# Designing a minibinder for a phage ABA sandwich domain-containing protein

Target, a phage ABA sandwich domain-containing protein: MSLSDEIKAALEADSDLMDYLTGGIYNDVEEINRQNTPEAFDANGELEPCALIKLGTESKLRSGILNSVNTPITIYFYQRAGYNIIEPAMDLAYVDLNDKKIGSHVWNIEYDIAVHQQRDTALDCALGSLRFVAKRMREIEVAGS

Starting binder: DYWRDDFFLLLIYYLDGIKTGSASAARLARYRRLARRMIRKFRISRRRVRRVYRRAARWVRRN

Folding the sequences together gives this model.
């Protein structure tokens, strides 16, 4: 499973979070829209509260001893109007992921930053986001001798 | 300077490997050698080793 699949699975295991995010959590699409994520919209075509996981660029964190990597993770939270659903959802996601071992690898996930009370102009909706950094060793051997 | 993040990562792999039984004796010995190399290379004080070790132990207990 990919890192984003493992993060999605970890969040989906939290039933309190999923009670807020009735539109679901997504990780393999470019954006939330009716074409790519129809399940994020209700029968009337109105956006349900939902989240999108995006991975950033993986980079090496090298002491000269380990072959370790750092991957930024951004989770976007969407709500049709207001912030009263996604703010509690962001709090739960923070607890679910911060300082956690995620998935089959020893991923250490650390909270970085939150952006509150923004708007997504394309969806014309409320937006918030959380950023984490995922760290792991790809190999134990000394890089670059 | 990336030693703190790498040292923490090495320690959680070591302690998690012990806790879960997922790391062979050879693997654990390798982690110990790498930890000693980091301490030497970056001149990490005993106080800082203890601080990072406690953080790693806490992480493993919670996970």
């Amino acid at each position: 499973m990919s890192l984003s699949d493992e993060i999605k699975a970890a969040l989906e295991a939290d039933s309190d979070l999923m009670d807020y995010l009735t539109g679901g959590i997504y990780n393999d699409v470019e954006e939330i829209n009716r074409q790519n994520t129809p399940e994020a919209f209700d029968a009337n075509g109105e956006l349900e509260p939902c989240a999108l996981i995006k991975l950033g660029t993986e980079s090496k964190l090298r002491s000269g001893i380990l072959n370790s990597v750092n991957t930024p993770i951004t989770i976007y939270f969407y709500q049709r109007a207001g912030y009263n659903i996604i703010e509690p959802a962001m709090d739960l996601a923070y607890v679910d992921l911060n300082d956690k071992k995620i998935g089959s690898h020893v991923w250490n996930i650390e909270y970085d930053i939150a952006v509150h009370q923004q708007r997504d102009t394309a969806l014309d909706c409320a937006l918030g986001s959380l950023r984490f950094v995922a760290k792991r060793m790809r190999e134990i051997e000394v890089a670059g001798s | 300077d990336y030693w703190r993040d790498d040292f923490f990562l090495l320690l959680i792999y070591y302690l998690d490997g012990i806790k879960t039984g997922s790391a062979s004796a050879a693997r654990l010995a390798r982690y110990r050698r790498l930890a000693r190399r980091m301490i030497r290379k970056f001149r990490i004080s005993r106080r800082r080793v203890r601080r990072v070790y406690r953080r790693a132990a806490r992480w493993v207990r919670r996970n």

All structures here are models, and every effect on binding is a computed estimate, untested by experiment.

## Trial 1: Met38Phe

The starting binder is the first template, the design that a trial modifies and is compared with. Its Met38, in helix 2, lies against the target's loop residues Ile65 and Leu66.

Met38Phe is predicted to be a neutral change. The ring keeps those contacts and reaches target Ser63, while binder Asp6 loses its hydrogen bond to that serine's backbone. Either hydrophobic residue seems adequate, and the template stays.

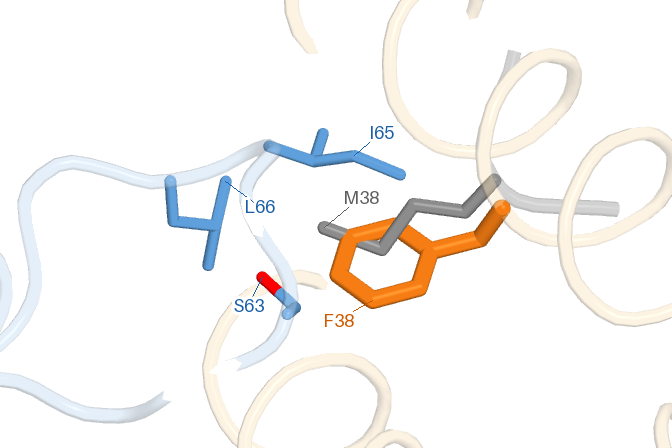
Met38Phe beside target Ser63, Ile65 and Leu66, with the old side chain gray, the new one orange and target residues blue. Each close-up shows one of several predicted models, with close polar atoms joined by dashes; some don't hold up in repeat predictions, and the text doesn't count them.

## Trial 2: Phe8Tyr

Binder Phe8, in helix 1, only grazes the target's Asn108 and Glu110.

After Phe8Tyr, predicted affinity is about the same. Tyrosine also brushes target Asp99, but its hydroxyl finds no steady partner, and binder Asp5 loses its salt bridge to target Lys135. The change is not kept.

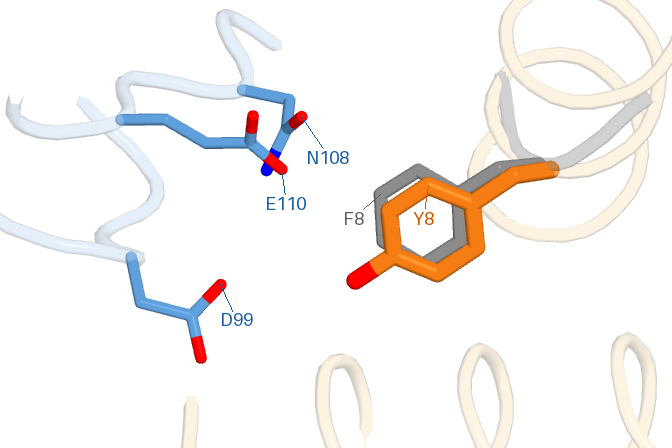
Phe8Tyr near target Asp99, Asn108 and Glu110.

## Trial 3: Asp6Glu/Phe8Tyr/Tyr13His/Met38Phe

The previous changes return with two more in helix 1. Binder Asp6 hydrogen-bonds to target Ser63 and Ser68 and touches Leu61 and Leu66. Binder Tyr13 rests on target Val106 and Met137, hydrogen-bonding to both backbones.

If the binder takes on all four, its predicted engagement is enhanced, and this becomes the template. Glu6 keeps the serine bonds and adds one to the backbone of target Arg62, though it leaves Leu66. Tyr8 settles against Asn108, His13 keeps the Val106 bond but not the Met137 bond, and Phe38 reaches Ser63. Glutamate's longer reach may help, but no single change can be credited.

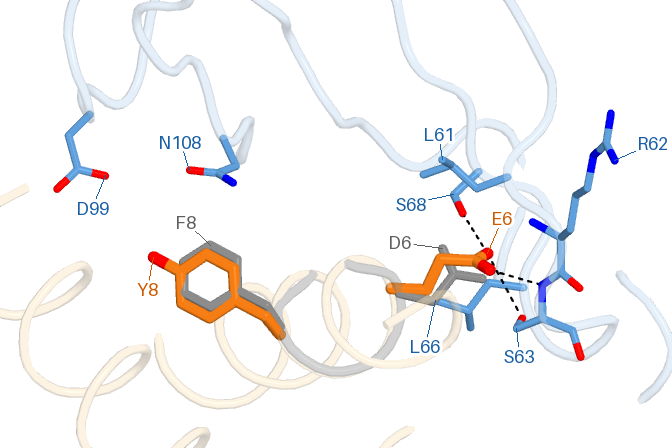
Asp6Glu and Phe8Tyr with target Leu61, Arg62, Ser63, Leu66, Ser68, Asp99 and Asn108.

## Trial 4: Tyr2Asp/Ile12Met

Binder Tyr2 touches target Arg62 and Ser63 and hydrogen-bonds to the arginine's backbone. Binder Ile12 contacts target Val106.

Provided both changes are present, the binder's hold is expected to tighten, so both enter the template. Asp2 retains the backbone bond and meets target Leu61, while Met12 spans Val106 and Asn108. Flexible methionine may fit this surface better than branched isoleucine, and an acid may suit the nearby arginine, but their contributions are not separated.

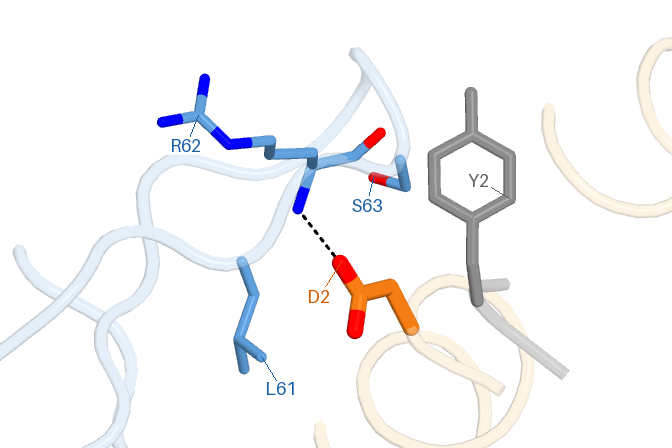
Tyr2Asp beside target Leu61, Arg62 and Ser63.

## Trial 5: Met12Gln

Binder Met12 covers the target's Val106 and Asn108.

Predicted binding after Met12Gln is far worse than the template's. Glutamine keeps only Asn108, and the backbone hydrogen bonds made by binder His13 and Asp2 disappear. The two side chains are similar in length, so a polar amide is probably a poor cover for valine. Met12 stays.

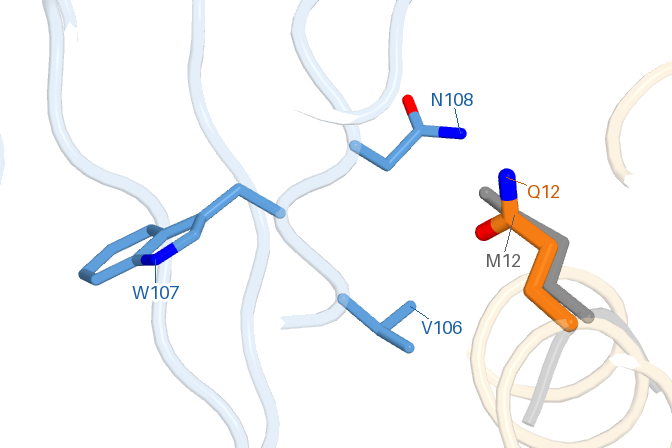
Met12Gln near target Val106, Trp107 and Asn108.

## Trial 6: Glu6Lys

Binder Glu6 hydrogen-bonds to target Ser63 and Ser68, between Leu61 and Leu66.

Glu6Lys is a large predicted setback, and the binder can no longer be placed reliably on the target. A carboxylate accepts hydrogen bonds from hydroxyls and backbone amides, whereas lysine's amine only donates them, which likely undoes this network. Glu6 stays.

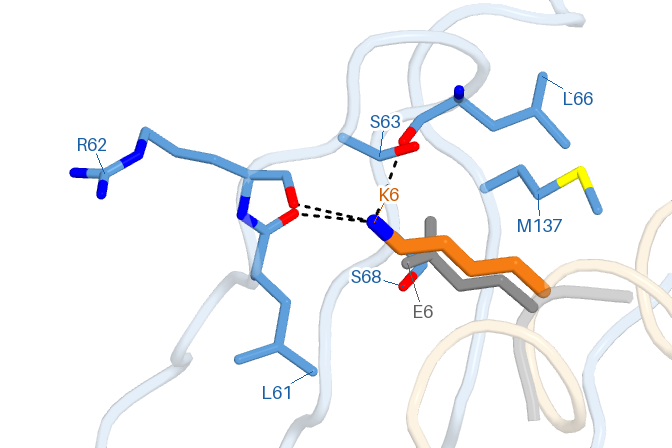
Glu6Lys with target Leu61, Ser63, Leu66 and Ser68.

## Trial 7: Glu6Ala/Asp16Gln/Phe42Met/Arg55Asp

Besides Glu6 and its serine bonds, this trial alters binder Asp16 and Arg55, which form salt bridges with target Lys101 and Glu110 respectively, and Phe42, which touches target Ser63.

After these changes, computed affinity is much lower, and they are discarded. No dependable binding arrangement emerges. Alanine cannot make the serine bonds, glutamine lacks a charge, and Asp55 might repel Glu110, but the blame cannot be apportioned.

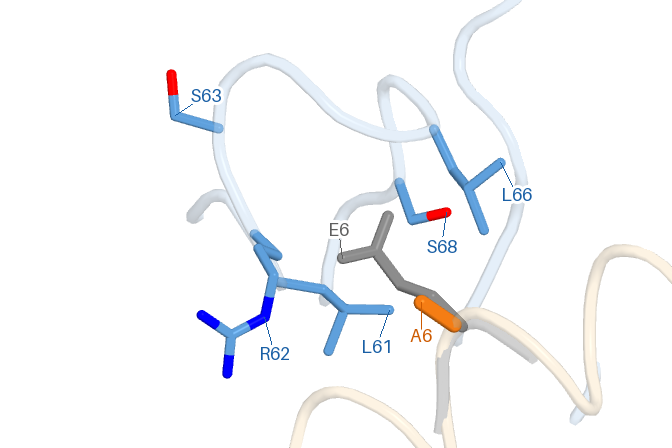
Glu6Ala with target Leu61, Ser63, Leu66 and Ser68.

## Trial 8: His13Trp/Asp16Glu

Binder His13 lies on target Val106 and Met137 and hydrogen-bonds to the valine's backbone. Binder Asp16 pairs with target Lys101 and touches Val106.

If the binder takes on this pair, its engagement will likely be severely impaired, so the template stands. Trp13 touches the same residues without the hydrogen bond, and Glu16 keeps the salt bridge but leaves Val106. The bulky indole may shift helix 1, although this trial alone cannot separate the changes.

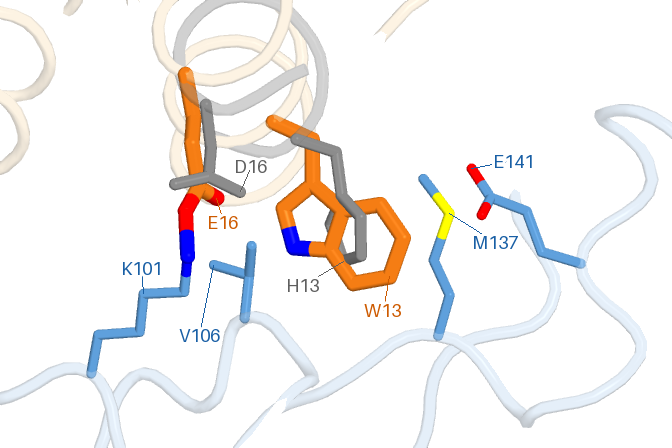
His13Trp and Asp16Glu near target Lys101, Val106 and Met137.

## Trial 9: Leu10Val

Binder Leu10 rests against target Leu66.

With Leu10Val, the binder's grip is predicted to hold about steady. Valine keeps Leu66 and also meets Met137, suggesting that a smaller hydrophobic residue suffices. The template keeps leucine.

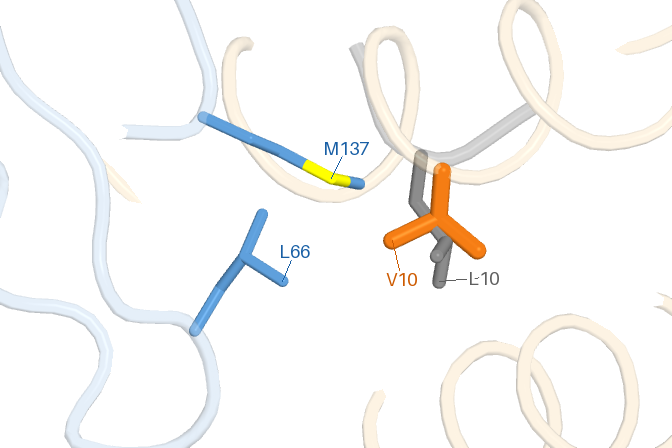
Leu10Val beside target Leu66 and Met137.

## Trial 10: Leu10Gln/Arg27Lys/Arg55His/Trp59Asp

Binder Leu10 touches target Leu66, while Arg27 has no steady target partner. In helix 3, Arg55 pairs with target Glu110, and Trp59 lies across target Asp99, Lys101 and Val106, hydrogen-bonding to the Asp99 backbone.

Modeled binding is far worse than the template's, and the set is dropped. Gln10 still touches Leu66 and Lys27 remains unengaged, but His55 loses the salt bridge and Asp59 merely skims Asn108. The lost helix 3 contacts are a plausible cause, though no change is isolated.

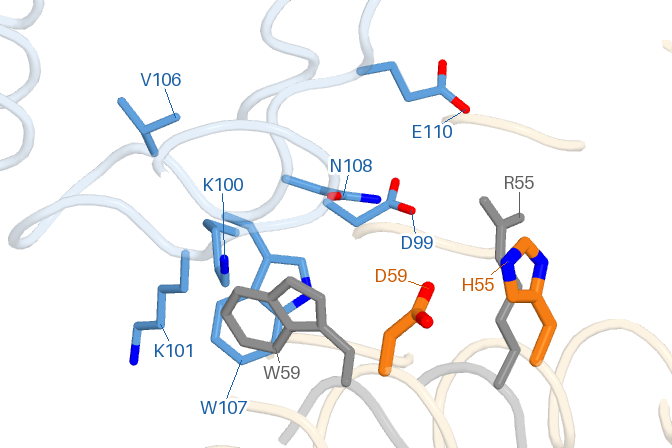
Trp59Asp and Arg55His near target Asp99, Lys101, Val106, Asn108 and Glu110.

## Trial 11: Asp16Glu

This time binder Asp16, which contacts target Lys101 and Val106, changes alone.

Asp16Glu is a predicted improvement and joins the template. Glutamate has the same partners, so the contacts do not explain the gain, though the extra methylene may ease the salt bridge's geometry. The result points to Trp13, alone or in combination, as the trouble in trial 8.

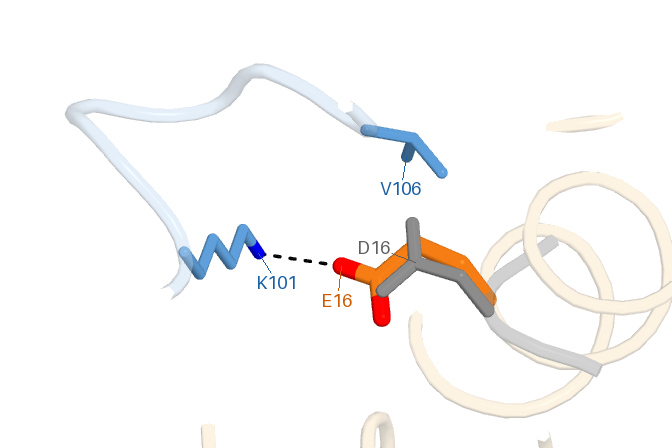
Asp16Glu beside target Lys101 and Val106.

## Trial 12: Leu9Ala

Binder Leu9 sits on the target strand formed by Lys135, Arg136 and Met137.

After Leu9Ala, predicted affinity is much lower. Alanine loses that strand and touches Trp107 instead, while binder Asp2 lets go of target Arg62. Leucine's nonpolar bulk probably seats helix 1 in a way a methyl group cannot. Leu9 stays.

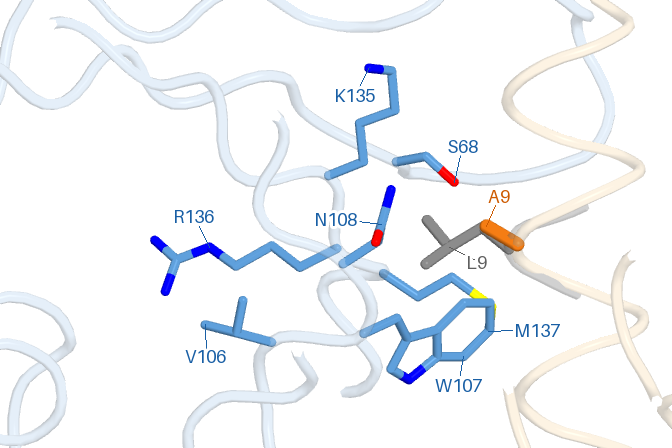
Leu9Ala with target Trp107, Lys135, Arg136 and Met137.

## Trial 13: Glu6Pro/Met12Glu/Lys41Phe/Asn63His

Binder Glu6 bonds to the target serines, and Met12 covers Val106 and Asn108. Binder Lys41 and Asn63 hydrogen-bond to the backbones of target Ser63 and Lys101 respectively.

If the binder adopts these changes, its engagement will likely be greatly weakened, so none is kept. The model finds no trustworthy placement. Proline may distort helix 1, neither it nor phenylalanine offers side-chain hydrogen bonds, and Glu12 puts a charge where even glutamine fared poorly. Any of these could contribute.

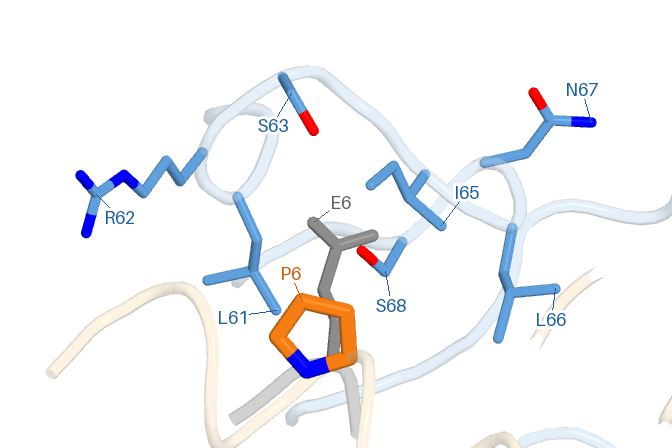
Glu6Pro with target Leu61, Ser63, Leu66 and Ser68.

## Trial 14: Arg37Leu

Binder Arg37, in helix 2, leans on target Ile65.

With Arg37Leu, the binder's hold is expected to loosen. Leucine hardly reaches Ile65. Arginine's long stem apparently supplies a contact that the shorter residue cannot, despite leucine being more hydrophobic. Arg37 stays.

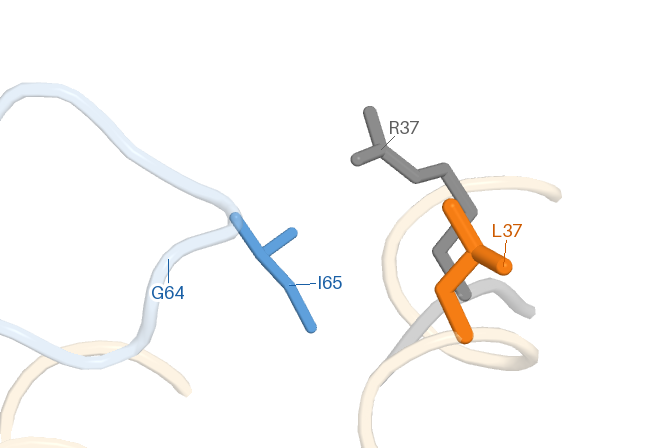
Arg37Leu near target Gly64 and Ile65.

## Trial 15: Met12Ile/His13Tyr/Glu16Asp/Val52Ile

Binder Met12, His13 and Glu16, which all touch target Val106, revert to their starting identities. Val52 has no lasting target contact.

Predicted binding is far worse than the template's, which is retained. Ile12 and Asp16 lose Val106, Tyr13 regains its bond to the Met137 backbone, and Ile52 stays off the target. Covering Val106 may matter more than the restored bond, though the changes are only judged together.

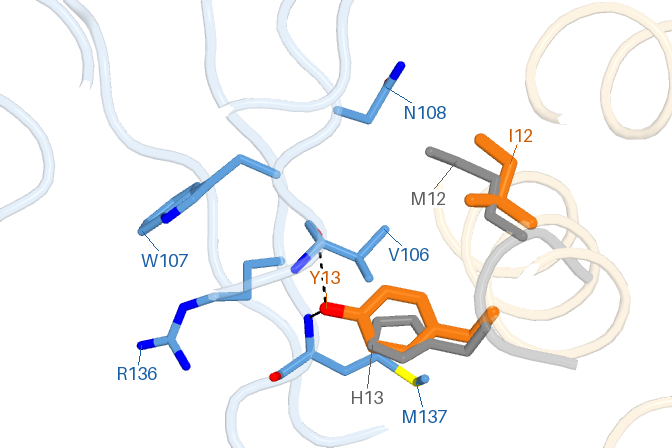
His13Tyr and Met12Ile near target Val106, Asn108 and Met137.

## Trial 16: Arg30Tyr/Phe38Ile

Binder Arg30 just brushes target Ser145, while Phe38 spans target Ser63, Ile65 and Leu66.

Arg30Tyr/Phe38Ile is a large predicted setback and is not adopted. Tyr30 finds no stable partner, and Ile38 keeps only Ile65. Methionine and phenylalanine both reached Leu66, so isoleucine may be too short, but a role for Tyr30 cannot be excluded.

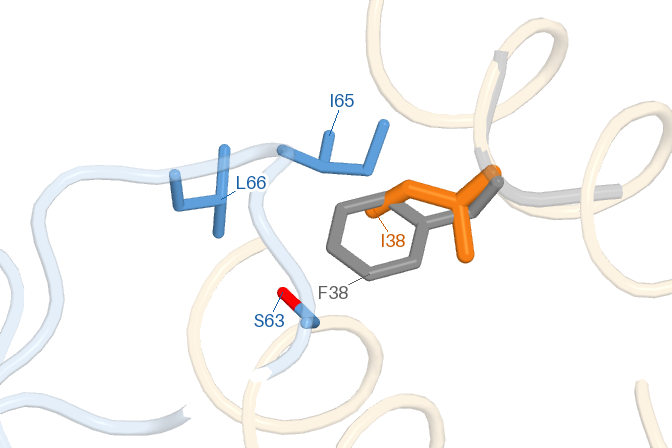
Phe38Ile beside target Ser63, Ile65 and Leu66.

## The resulting design

The best design, from trial 11, carries Tyr2Asp/Asp6Glu/Phe8Tyr/Ile12Met/Tyr13His/Asp16Glu/Met38Phe. It is predicted to bind far better than the starting binder, with a confidently modeled interface.

Final binder: DDWRDEFYLLLMHYLEGIKTGSASAARLARYRRLARRFIRKFRISRRRVRRVYRRAARWVRRN

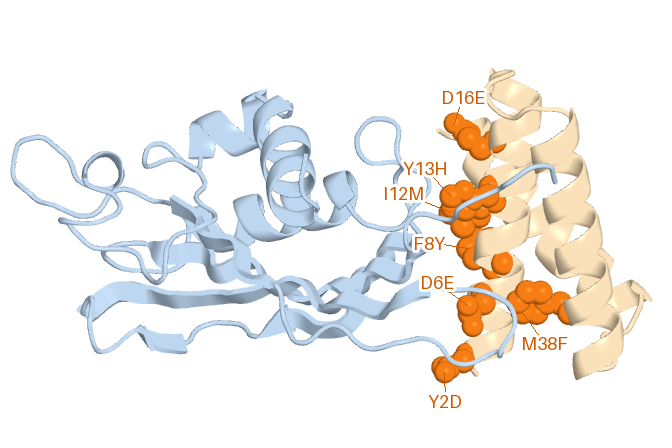
The final complex, with the target pale blue, the binder pale orange and side chains that differ from the start as orange spheres.

## What this target wants

The predictions favor an interface carried by helix 1. Binder position 6 suits an acid that hydrogen-bonds to target Ser63 and Ser68. Position 9 needs leucine-like bulk against the target's Lys135–Met137 strand. Around target Val106, the favored set is hydrophobic Met12, His13 bonding to the backbone, and Glu16 pairing with target Lys101. Position 10 accepts leucine or valine.

On helix 2, the models favor side chains long enough to reach the target's Ile65–Leu66 loop: arginine at 37, and phenylalanine or methionine at 38. On helix 3, Trp59 and the Arg55 salt bridge to target Glu110 appear worth keeping, though neither was changed alone.

The predictions argue against lysine at 6, a polar residue at 12 and shortening the side chain at 9 or 37. On evidence from combined changes only, they also discourage alanine or proline at 6, tryptophan at 13 and isoleucine at 38.